The target is a bacterial ABM domain-containing protein: MPQATSLFTDIEAKVVGTSAVVVYSPSGKNRTRYPEGVVQIYASEDEARAHADPDKHMHAALASGPSRSSEGFKLFYLVRWLD
The starting binder is a nanobody, numbered like the target sequentially from its first residue: QVQLQESGGGLVQAGDSLRLSCTTSGSTSSIVLVGWFRQAPGEEREFGASITYNGLTRYADSVKGRFTISRDNAKNTVYLQMNSLKAEDTAVYYCAALSWSSTDPDDVFTYWGQGTQVTVSS

Predicted complex (target, then binder):
């Protein structure tokens, strides 16, 4: 039987808050979940915007997480794009 | 479908180096990133490192500075160079590939290799 993380544990993990990030997304801005490996956290929205590079599919955003995933990679959840 | 094959594991002494390889095959154009995880006996599988197709790397704090992830796109292969190995690095090392769903943008698929044993003796 699979071992499920309790709902309360998942909720507590997701309360960590919102970060300014740059997301590598070659398919554009069409997703709401992003694995930790494609997300880079910055200290501020201005720093995230300064590191964005749309020609390389790097887009500034606000995201929550990362949250533990039963599939291995942690996930960030998109709050909104900053560009 | 994505298949992953790890290689390069073995028995080494503390302080030694070892390079693991992960070769991917199948529907490799949908792969977003490849990562290495490890699992010691009685422990949960833990993240070690990952690399995206465009070369963005990320490391767990426990391996940062000692492990280097790299890729050779022509060979569909991702490498984990492990330097200054310690007894606590003893684990089964798993390669994993994350792929975006083509039909549901909120879905991802993670594919796992069979694992390769790394044993570091004191």
């Amino acid at each position: 039987m699979p071992q499920a993380t309790s709902l309360f544990t998942d909720i507590e993990a997701k309360v960590v808050g919102t970060s300014a990030v740059v997301v590598y997304s070659p398919s554009g801005k069409n997703r709401t979940r992003y694995p930790e490996g494609v997300v880079q956290i910055y200290a501020s929205e201005d720093e995230a915007r300064a590191h964005a590079d749309p020609d390389k599919h790097m887009h500034a955003a606000l995201a929550s997480g990362p949250s533990r995933s039963s599939e291995g990679f942690k996930l960030f959840y998109l709050v909104r794009w900053l560009d | 479908q994505v298949q992953l094959q790890e290689s390069g594991g073995g028995l080494v002494q503390a302080g030694d180096s070892l390079r693991l390889s992960c070769t991917t095959s199948g529907s490799t154009s949908s792969i977003v990133l490849v990562g290495w995880f490890r699992q010691a006996p009685g422990e949960e599988r833990e993240f070690g490192a990952s690399i995206t197709y465009n070369g963005l790397t990320r490391y767990a704090d426990s391996v940062k500075g000692r492990f280097t992830i790299s890729r050779d796109n022509a060979k569909n292969t991702v490498y984990l160079q492990m330097n200054s190995l310690k007894a606590e690095d003893t684990a089964v090392y798993y390669c994993a590939a994350l792929s975006w769903s083509s039909t549901d943008p909120d879905d991802v698929f993670t594919y796992w290799g069979q694992g390769t044993q790394v044993t570091v003796s004191s």
Everything said here about structure and binding comes from computation on modelled interfaces, and none of it has been tested by experiment.

What happens to affinity for the target when isoleucine in place of Leu56, leucine in place of Val108 and serine in place of Thr110 are introduced into the binder together? Affinity is predicted to fall, so the starting design remains the running best. In CDR2, Ile56 gains contact with the target's Met58. In CDR3, Leu108 makes only glancing contacts, and Ser110 merely grazes Phe73, which Thr110 had held more firmly. Binder residues Leu33 and Ala96 also lose contacts with the target's Pro35 and Phe73. The weakened hold on this apolar patch is a plausible reason, though the three replacements can't be separated.

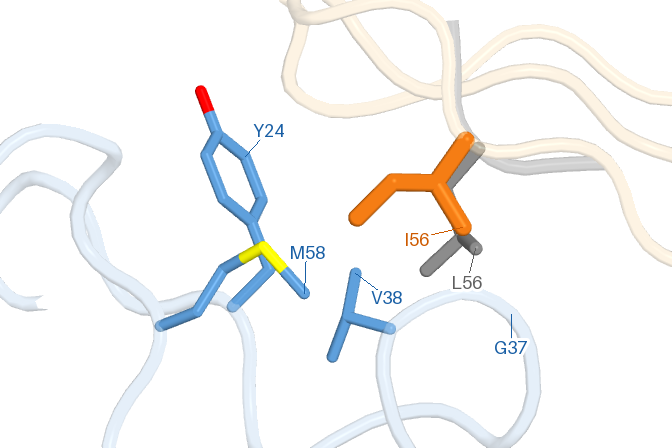
Isoleucine in place of the binder's Leu56, with the old side chain in gray, the new one in orange and the target's Tyr24, Gly37, Val38 and Met58 in blue. Here and below, any dashes link polar atoms that lie close in one sampled model; the discussion ignores those that don't recur across predictions.

Could you kindly advise me whether phenylalanine in place of Arg58, with asparagine in place of Asp106, weakens or strengthens the grip of this binder on the target? Neither: the predicted grip is essentially unchanged, and the running best stays as it was. Arg58, in CDR2, lies against the target's Glu36 and Gly37. Phe58 instead covers Tyr24, Gly37, Val38, Val39, Gln40 and Met58. In CDR3, Asp106 gives up its hydrogen bonds to Thr32, and Asn106 rests on Arg33. The binder shifts as a whole, so perhaps the wider apolar contact is offset by the lost polar ones.

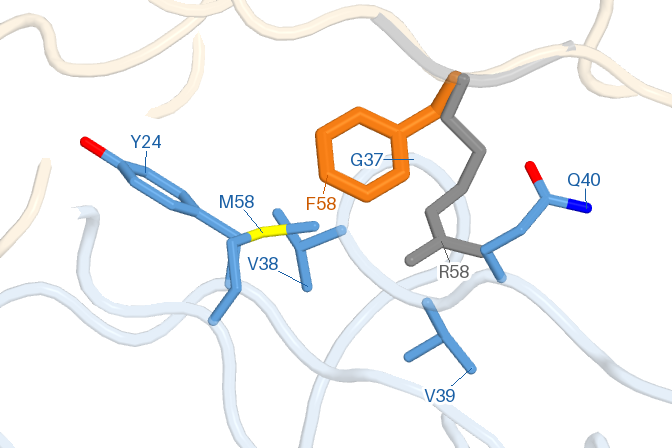
Phenylalanine in place of the binder's Arg58, near the target's Tyr24, Gly37, Val38, Val39, Gln40 and Met58.

Does a mutant with leucine in place of Thr52, tyrosine in place of Pro105 and valine in place of Thr110 lose affinity for the target? Yes, affinity is predicted to decrease, and the running best is kept. Leu52, in CDR2, gains contacts with the target's Tyr24 and Val38. In CDR3, Tyr105 keeps the backbone hydrogen bond to Arg31 and reaches Asn30, while Val110 still meets Phe73. Elsewhere, the binder's Leu33 leaves Pro35 and its Arg58 leaves Glu36 as the pose moves. With contacts both won and lost, the model doesn't show clearly why the balance is unfavorable.

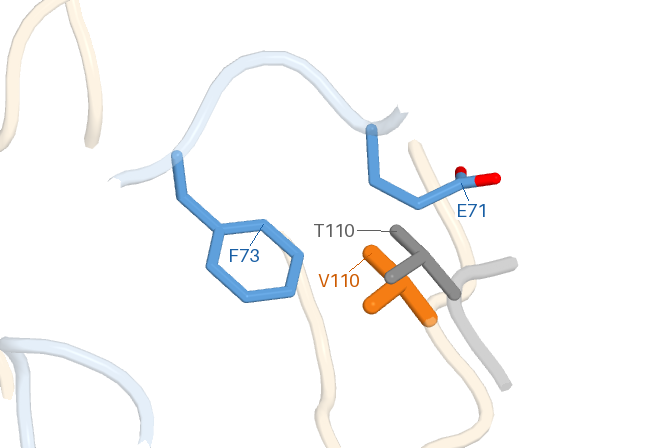
Valine in place of the binder's Thr110, near the target's Glu71 and Phe73.

Would you keep or drop the mutant carrying asparagine in place of Ser30, arginine in place of Tyr53 and isoleucine in place of Leu56? Drop it; binding is predicted to suffer badly. Before the change, Ser30 in CDR1 and Tyr53 in CDR2 have no lasting contact with the target, and Leu56 only brushes Gly37. Afterwards the model finds no dependable placement for the binder, so there are no new contacts to interpret. Arginine brings a positive charge to position 53, but whether that is the cause can't be told from this trio.

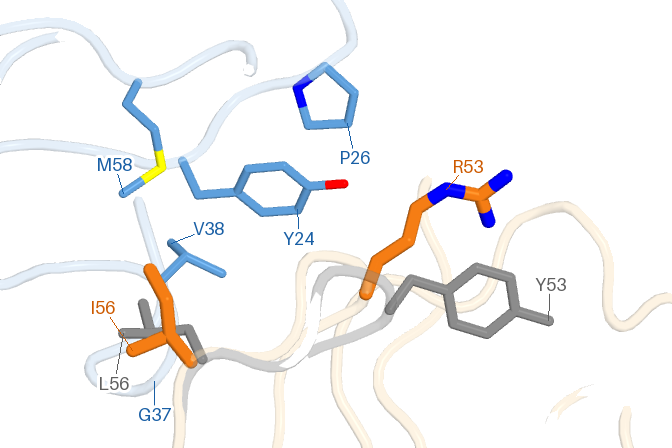
Isoleucine in place of the binder's Leu56 and arginine in place of its Tyr53, near the target's Tyr24, Pro26, Gly37, Val38 and Met58.

What happens to affinity when three neighbors in CDR3 change at once: methionine in place of Pro105, asparagine in place of Asp106 and serine in place of Asp107? Affinity is predicted to rise, and all three replacements are carried into the running best. Met105 still lies on the target's Arg31 but loses Pro105's backbone hydrogen bond. Asn106 keeps a hydrogen bond to Thr32 and adds one from its backbone to Arg33. Ser107 touches Arg31 lightly, where Asp107 had no steady contact. Asparagine can hydrogen-bond without a charge, which may suit this polar stretch, but the gain belongs to the group.

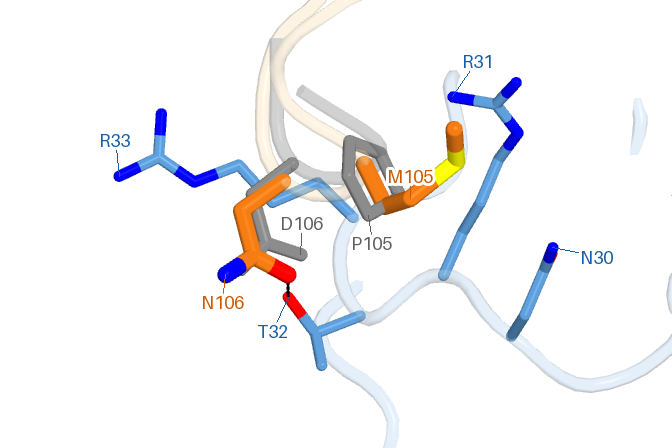
Asparagine in place of the binder's Asp106 and methionine in place of its Pro105, near the target's Asn30, Arg31, Thr32 and Arg33.

Is the grip weakened or strengthened by methionine in place of Thr52, valine in place of Leu98 and lysine in place of Phe109? Weakened, by prediction, so the running best is unchanged. In CDR2, Met52 gains the target's Tyr24 and Val38. In CDR3, Val98 keeps Pro35 but loses Phe73, and Lys109 touches Glu71 as lightly as Phe109 did. Around them, the binder's Phe47 gains Glu36 and Gly37, while Arg58 lets go of Glu36. These contacts pull both ways and don't settle the cause.

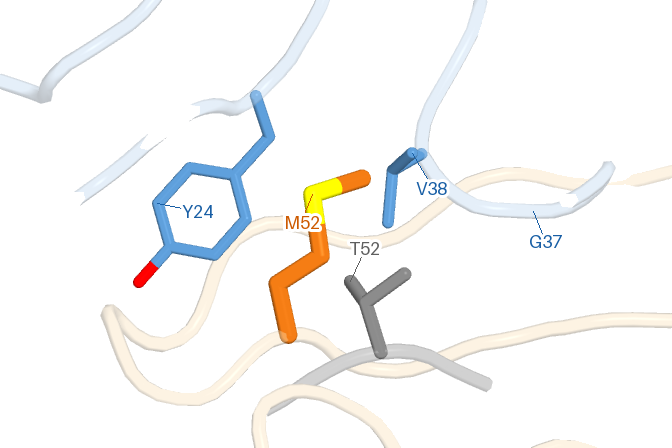
Methionine in place of the binder's Thr52, near the target's Tyr24, Gly37 and Val38.

Does tryptophan in place of Tyr53, together with tyrosine in place of Phe109, reduce the binder's affinity? Yes, and the predicted drop is large; the running best stands. This may surprise, because Trp53 in CDR2 gains both contact and a hydrogen bond with the target's Tyr24, where Tyr53 had no steady partner. In CDR3, however, Tyr109 loses even the light touch on Glu71. Nearby, Val108 leaves Glu71 and Thr110 loses its hydrogen bonds there. Those lost polar links may outweigh the new aromatic contact.

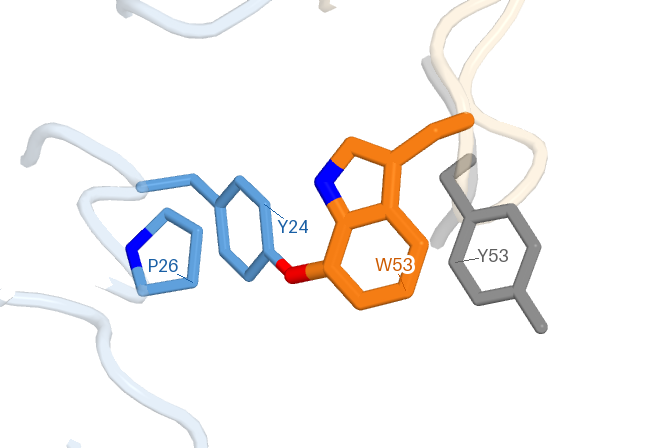
Tryptophan in place of the binder's Tyr53, near the target's Tyr24 and Pro26.

Would you keep a CDR2 mutant with arginine in place of Ser50, aspartate in place of Tyr53 and tyrosine in place of Leu56? Drop it; the predicted loss is large. Ser50 sits lightly by the target's Gly37 and Phe73, Leu56 lies on Gln40, and Tyr53 has no steady contact. The mutant has no reliable modelled pose, so its own contacts are unknown. Arginine is much larger than serine and charged, which may fit poorly beside Gly37 and Phe73, though any of the three could be responsible.

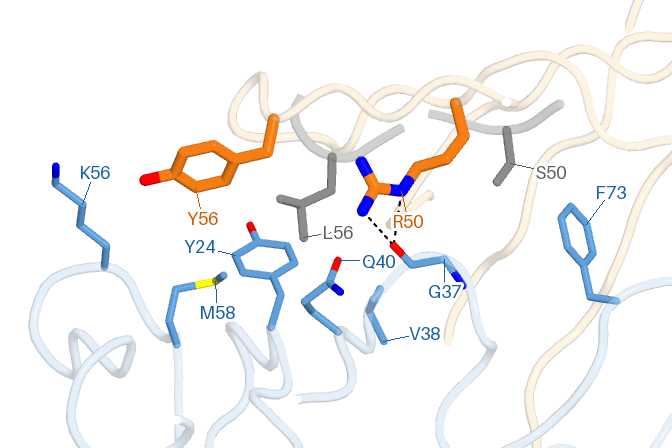
Tyrosine in place of the binder's Leu56 and arginine in place of its Ser50, near the target's Tyr24, Gly37, Val38, Gln40, Lys56, Met58 and Phe73.

What happens to affinity with aspartate in place of Thr52, glycine in place of Ala96 and valine in place of Leu98? It is predicted to fall steeply, leaving the running best in place. Thr52, in CDR2, brushes the target's Gly37 and Val38. In CDR3, Ala96 lies against Phe73, and Leu98 against Pro35 and Phe73. No trustworthy pose emerges for the mutant. A likely contributor is the charge that aspartate brings close to apolar Val38, but the trimmed CDR3 side chains could matter too.

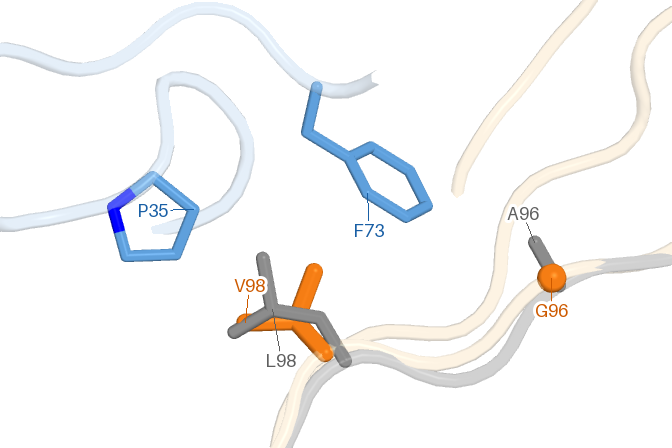
Valine in place of the binder's Leu98 and glycine in place of its Ala96, near the target's Pro35 and Phe73.

Could you advise whether tyrosine in place of Arg58, aspartate in place of Ser101 and serine in place of Thr103 weaken or strengthen the grip? They weaken it, by a large predicted margin, and none is carried forward. Arg58 in CDR2 forms a salt bridge with the target's Glu36, and Ser101 in CDR3 makes a backbone hydrogen bond to Arg31; Thr103 has no steady contact. The mutant's pose can't be relied on. Losing the salt bridge is a tempting explanation, yet phenylalanine at 58 earlier held steady without it, so the cause stays open.

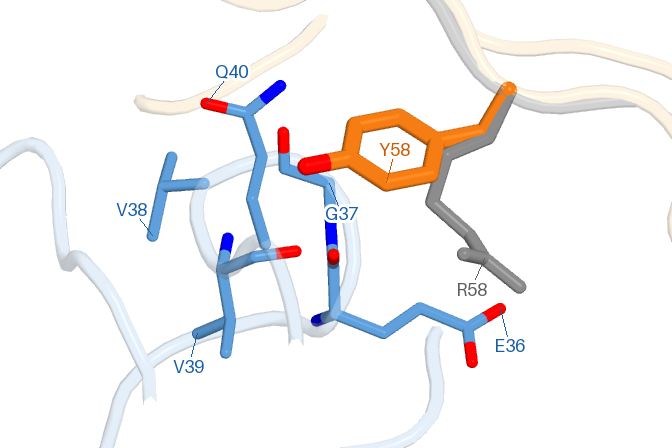
Tyrosine in place of the binder's Arg58, near the target's Glu36, Gly37, Val38, Val39 and Gln40.

Does affinity drop with tyrosine in place of Val32, methionine in place of Leu33 and glutamate in place of Ser101? Yes, sharply, according to the prediction, and the running best remains. In CDR1, Val32 skims the target's Pro35 and Val38, while Leu33 is nestled against Pro35, Gly37 and Phe73. Ser101, in CDR3, has its backbone hydrogen bond to Arg31. Once again the model offers no credible pose. Tyrosine is much bulkier than valine and may crowd this apolar patch, but the trial doesn't isolate it.

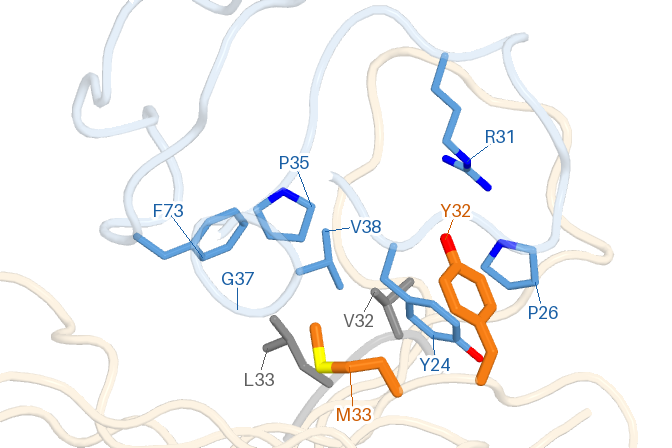
Methionine in place of the binder's Leu33 and tyrosine in place of its Val32, near the target's Tyr24, Pro26, Arg31, Pro35, Gly37, Val38 and Phe73.

Would you keep phenylalanine in place of Arg58, isoleucine in place of Leu98 and proline in place of Met105? Keep them; binding is predicted to improve, and all three join the running best. Phe58 trades Arg58's salt bridge with Glu36 for contact with the target's Gly37, Val38, Val39, Gln40 and Met58. In CDR3, Ile98 keeps Pro35 but not Phe73, and Pro105 restores the backbone hydrogen bond to Arg31. The pose shifts, bringing the binder's Glu44 against Arg68. The broad apolar surface of phenylalanine probably helps, though the credit is shared.

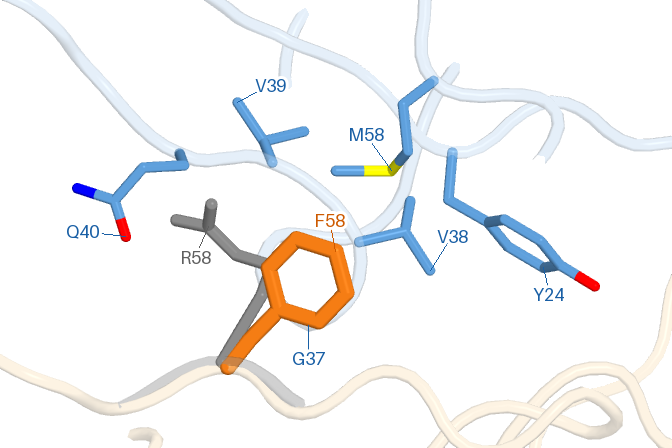
Phenylalanine in place of the binder's Arg58, near the target's Tyr24, Gly37, Val38, Val39, Gln40 and Met58.

What happens when tyrosine in place of Asn54, phenylalanine in place of Leu56 and tyrosine in place of Asp104 are combined? Affinity is predicted to fall far, and the running best is retained. In CDR2, Tyr54 exchanges the target's Tyr24 for Lys56, while Phe56 keeps Met58 but loses Tyr24 and Lys56. Tyr104, in CDR3, loses Asp104's faint touch on Arg31. The binder moves, and its Glu44 parts from Arg68. The larger aromatic side chains may be hard to accommodate in the previous pose.

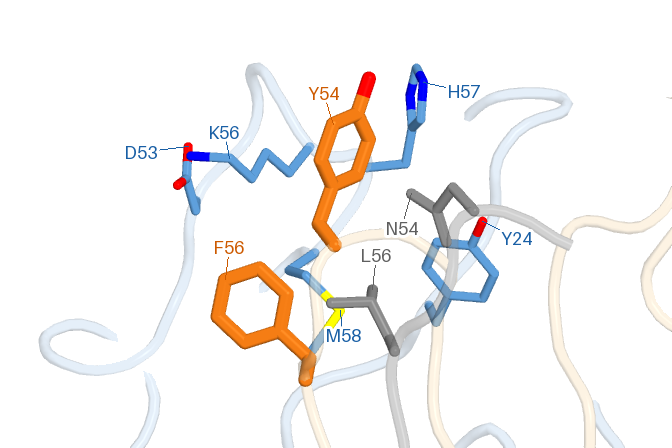
Phenylalanine in place of the binder's Leu56 and tyrosine in place of its Asn54, near the target's Tyr24, Asp53, Lys56, His57 and Met58.

Is the grip stronger or weaker with alanine in place of Ser50, leucine in place of Thr52 and glutamate in place of Tyr59? Much weaker, by prediction, so these CDR2 replacements are discarded. Ser50 hydrogen-bonds to the backbone of the target's Gly37, Thr52 rests on Tyr24, and Tyr59 lightly meets Gln40. No dependable pose is found for the mutant. Alanine has no hydroxyl with which to make Ser50's hydrogen bond, a probable part of the loss, but not one this trial can isolate.

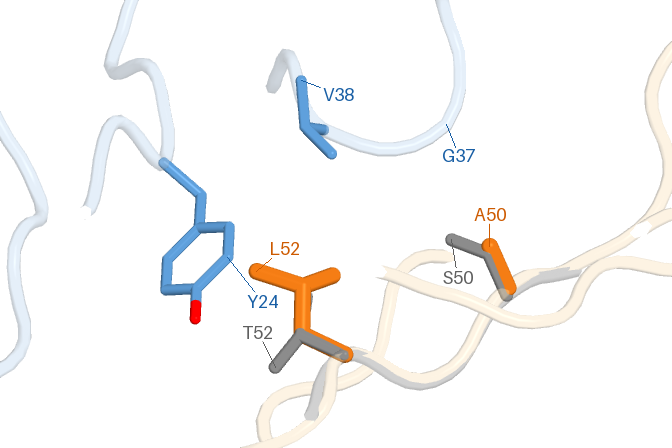
Leucine in place of the binder's Thr52 and alanine in place of its Ser50, near the target's Tyr24, Gly37 and Val38.

Does isoleucine in place of Leu56, with serine in place of Thr110, reduce affinity in this new setting? No, affinity is predicted to increase, and both replacements enter the running best. Ile56 keeps Leu56's contacts with the target's Tyr24, Lys56 and Met58. Ser110, in CDR3, still meets Phe73 and now hydrogen-bonds with Glu71 through both backbone and side chain. Those polar links are the likeliest source of the gain. The same pair did poorly earlier, alongside Leu108 and in a different background, so context matters.

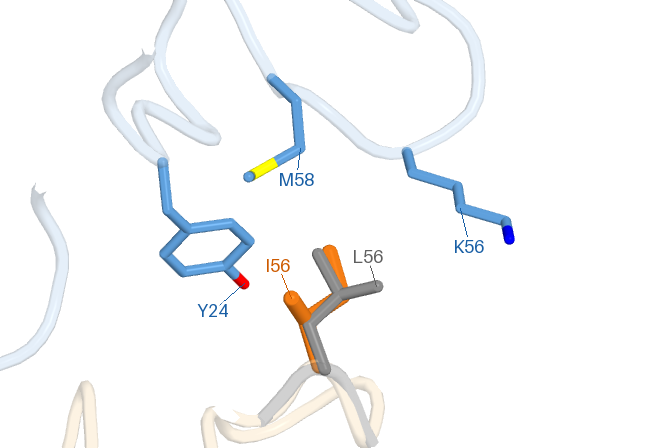
Isoleucine in place of the binder's Leu56, near the target's Tyr24, Lys56 and Met58.

Would you keep isoleucine in place of Phe58 and leucine in place of Pro105? Drop them; binding is predicted to weaken. Ile58 retains the target's Val38 and Val39 but gives up Gly37, Gln40 and Met58. In CDR3, Leu105 preserves the backbone hydrogen bond to Arg31 and even adds contacts with Asn30 and Arg31. Isoleucine is smaller than phenylalanine and covers less of the target, which may explain the loss. The running best keeps Phe58 and Pro105.

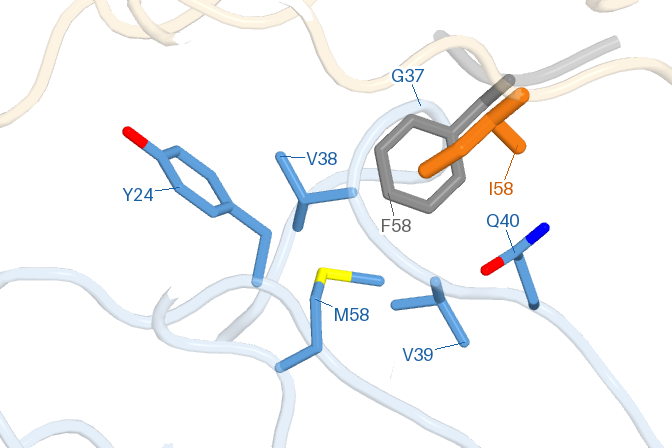
Isoleucine in place of the binder's Phe58, near the target's Tyr24, Gly37, Val38, Val39, Gln40 and Met58.

What happens to affinity with valine in place of Ile56 and leucine in place of Ser110? It is predicted to fall, and the running best holds. Val56 keeps the target's Lys56 and Met58 but loses Tyr24. Leu110 still meets Phe73, yet all the hydrogen bonds between position 110 and Glu71 vanish, as does the one from the binder's Trp112 to Glu71's backbone. Leucine's side chain can't hydrogen-bond, a likely reason for the loss, with the shorter Val56 perhaps adding to it.

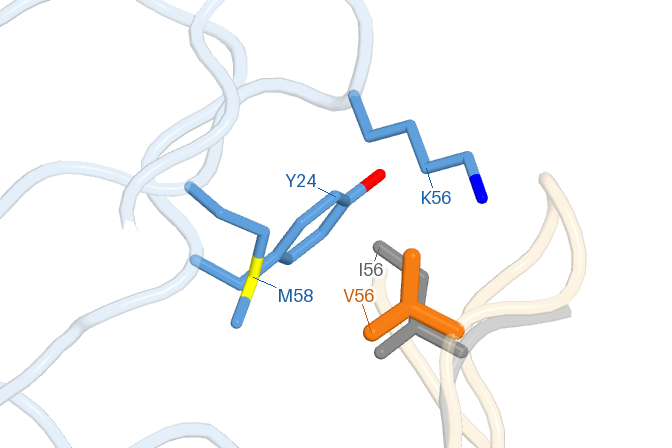
Valine in place of the binder's Ile56, near the target's Tyr24, Lys56 and Met58.

Could you advise whether tryptophan in place of Tyr59 and threonine in place of Phe109 strengthen or weaken the grip? They weaken it greatly, in the prediction, and the running best is untouched. Trp59, in CDR2, meets the target's Gln40 as lightly as Tyr59 did. In CDR3, Thr109 loses the slight contact with Glu71, and nearby Ser107 loses its backbone hydrogen bond to Arg31. These are small changes for so large a drop, and the contacts don't fully explain it.

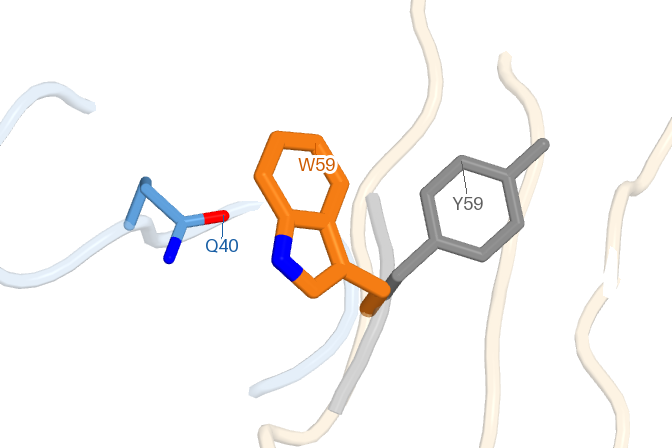
Tryptophan in place of the binder's Tyr59, near the target's Gln40.

Does tyrosine in place of Phe58, paired with threonine in place of Val108, cost affinity? Yes, a great deal by prediction, so neither is adopted. Tyr58 abandons Phe58's whole set of partners and instead hydrogen-bonds with the target's Glu36 and Tyr77 as the pose shifts. In CDR3, Thr108 loses Val108's contacts with Pro35 and Phe73, keeping only a faint one with Tyr24. Tyrosine's polar hydroxyl and threonine's more polar side chain probably suit these apolar sites less well.

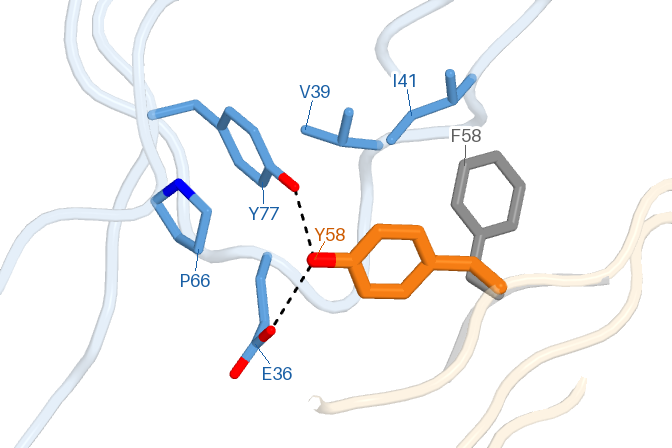
Tyrosine in place of the binder's Phe58, near the target's Glu36, Val39, Ile41, Pro66 and Tyr77.

The overall best is therefore the design with Ile56, Phe58, Ile98, Asn106, Ser107 and Ser110, predicted to bind far better than the start: QVQLQESGGGLVQAGDSLRLSCTTSGSTSSIVLVGWFRQAPGEEREFGASITYNGITFYADSVKGRFTISRDNAKNTVYLQMNSLKAEDTAVYYCAAISWSSTDPNSVFSYWGQGTQVTVSS

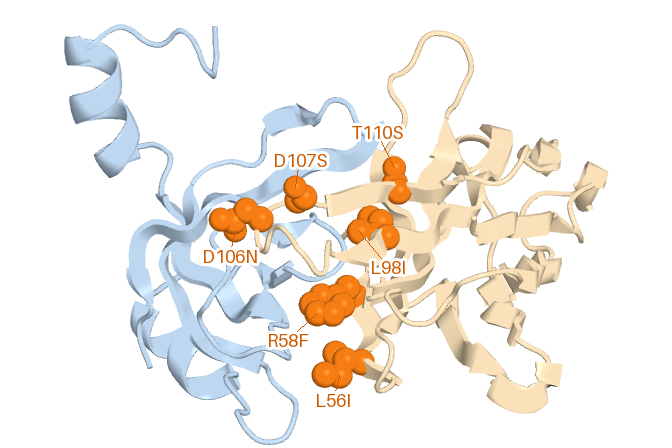
The whole final complex, with the target in pale blue, the binder in pale orange and the side chains that differ from the start as orange spheres.

What does this target want from a binder? The predictions favor a broad apolar surface in CDR2. Phenylalanine at 58 covers Gly37 to Gln40 and Met58 of the target, and the isoleucine and tyrosine mutants there fared worse. Position 56 favors isoleucine in the final setting, though it failed in two earlier combinations; valine, phenylalanine and tyrosine all came in losing groups. Ser50 seems worth keeping for its hydrogen bond to Gly37's backbone, and Thr52 because every replacement tried there accompanied a loss.

In CDR3, apolar Ile98 and Val108 suit Pro35 and Phe73. Small, polar Ser110 suits Glu71 when the pose lets it hydrogen-bond. Asn106 and the backbones of Pro105 and Ser107 serve the polar stretch from Arg31 to Arg33. The framework helps too, with Glu44 forming a salt bridge to Arg68.

The predictions advise against charge at 50, 52 or 53, acids at 101, and changes at Tyr59 or Phe109, whose few contacts understate how poorly their mutants fared. Most of these replacements were tried in company, so each is a caution rather than a proven rule.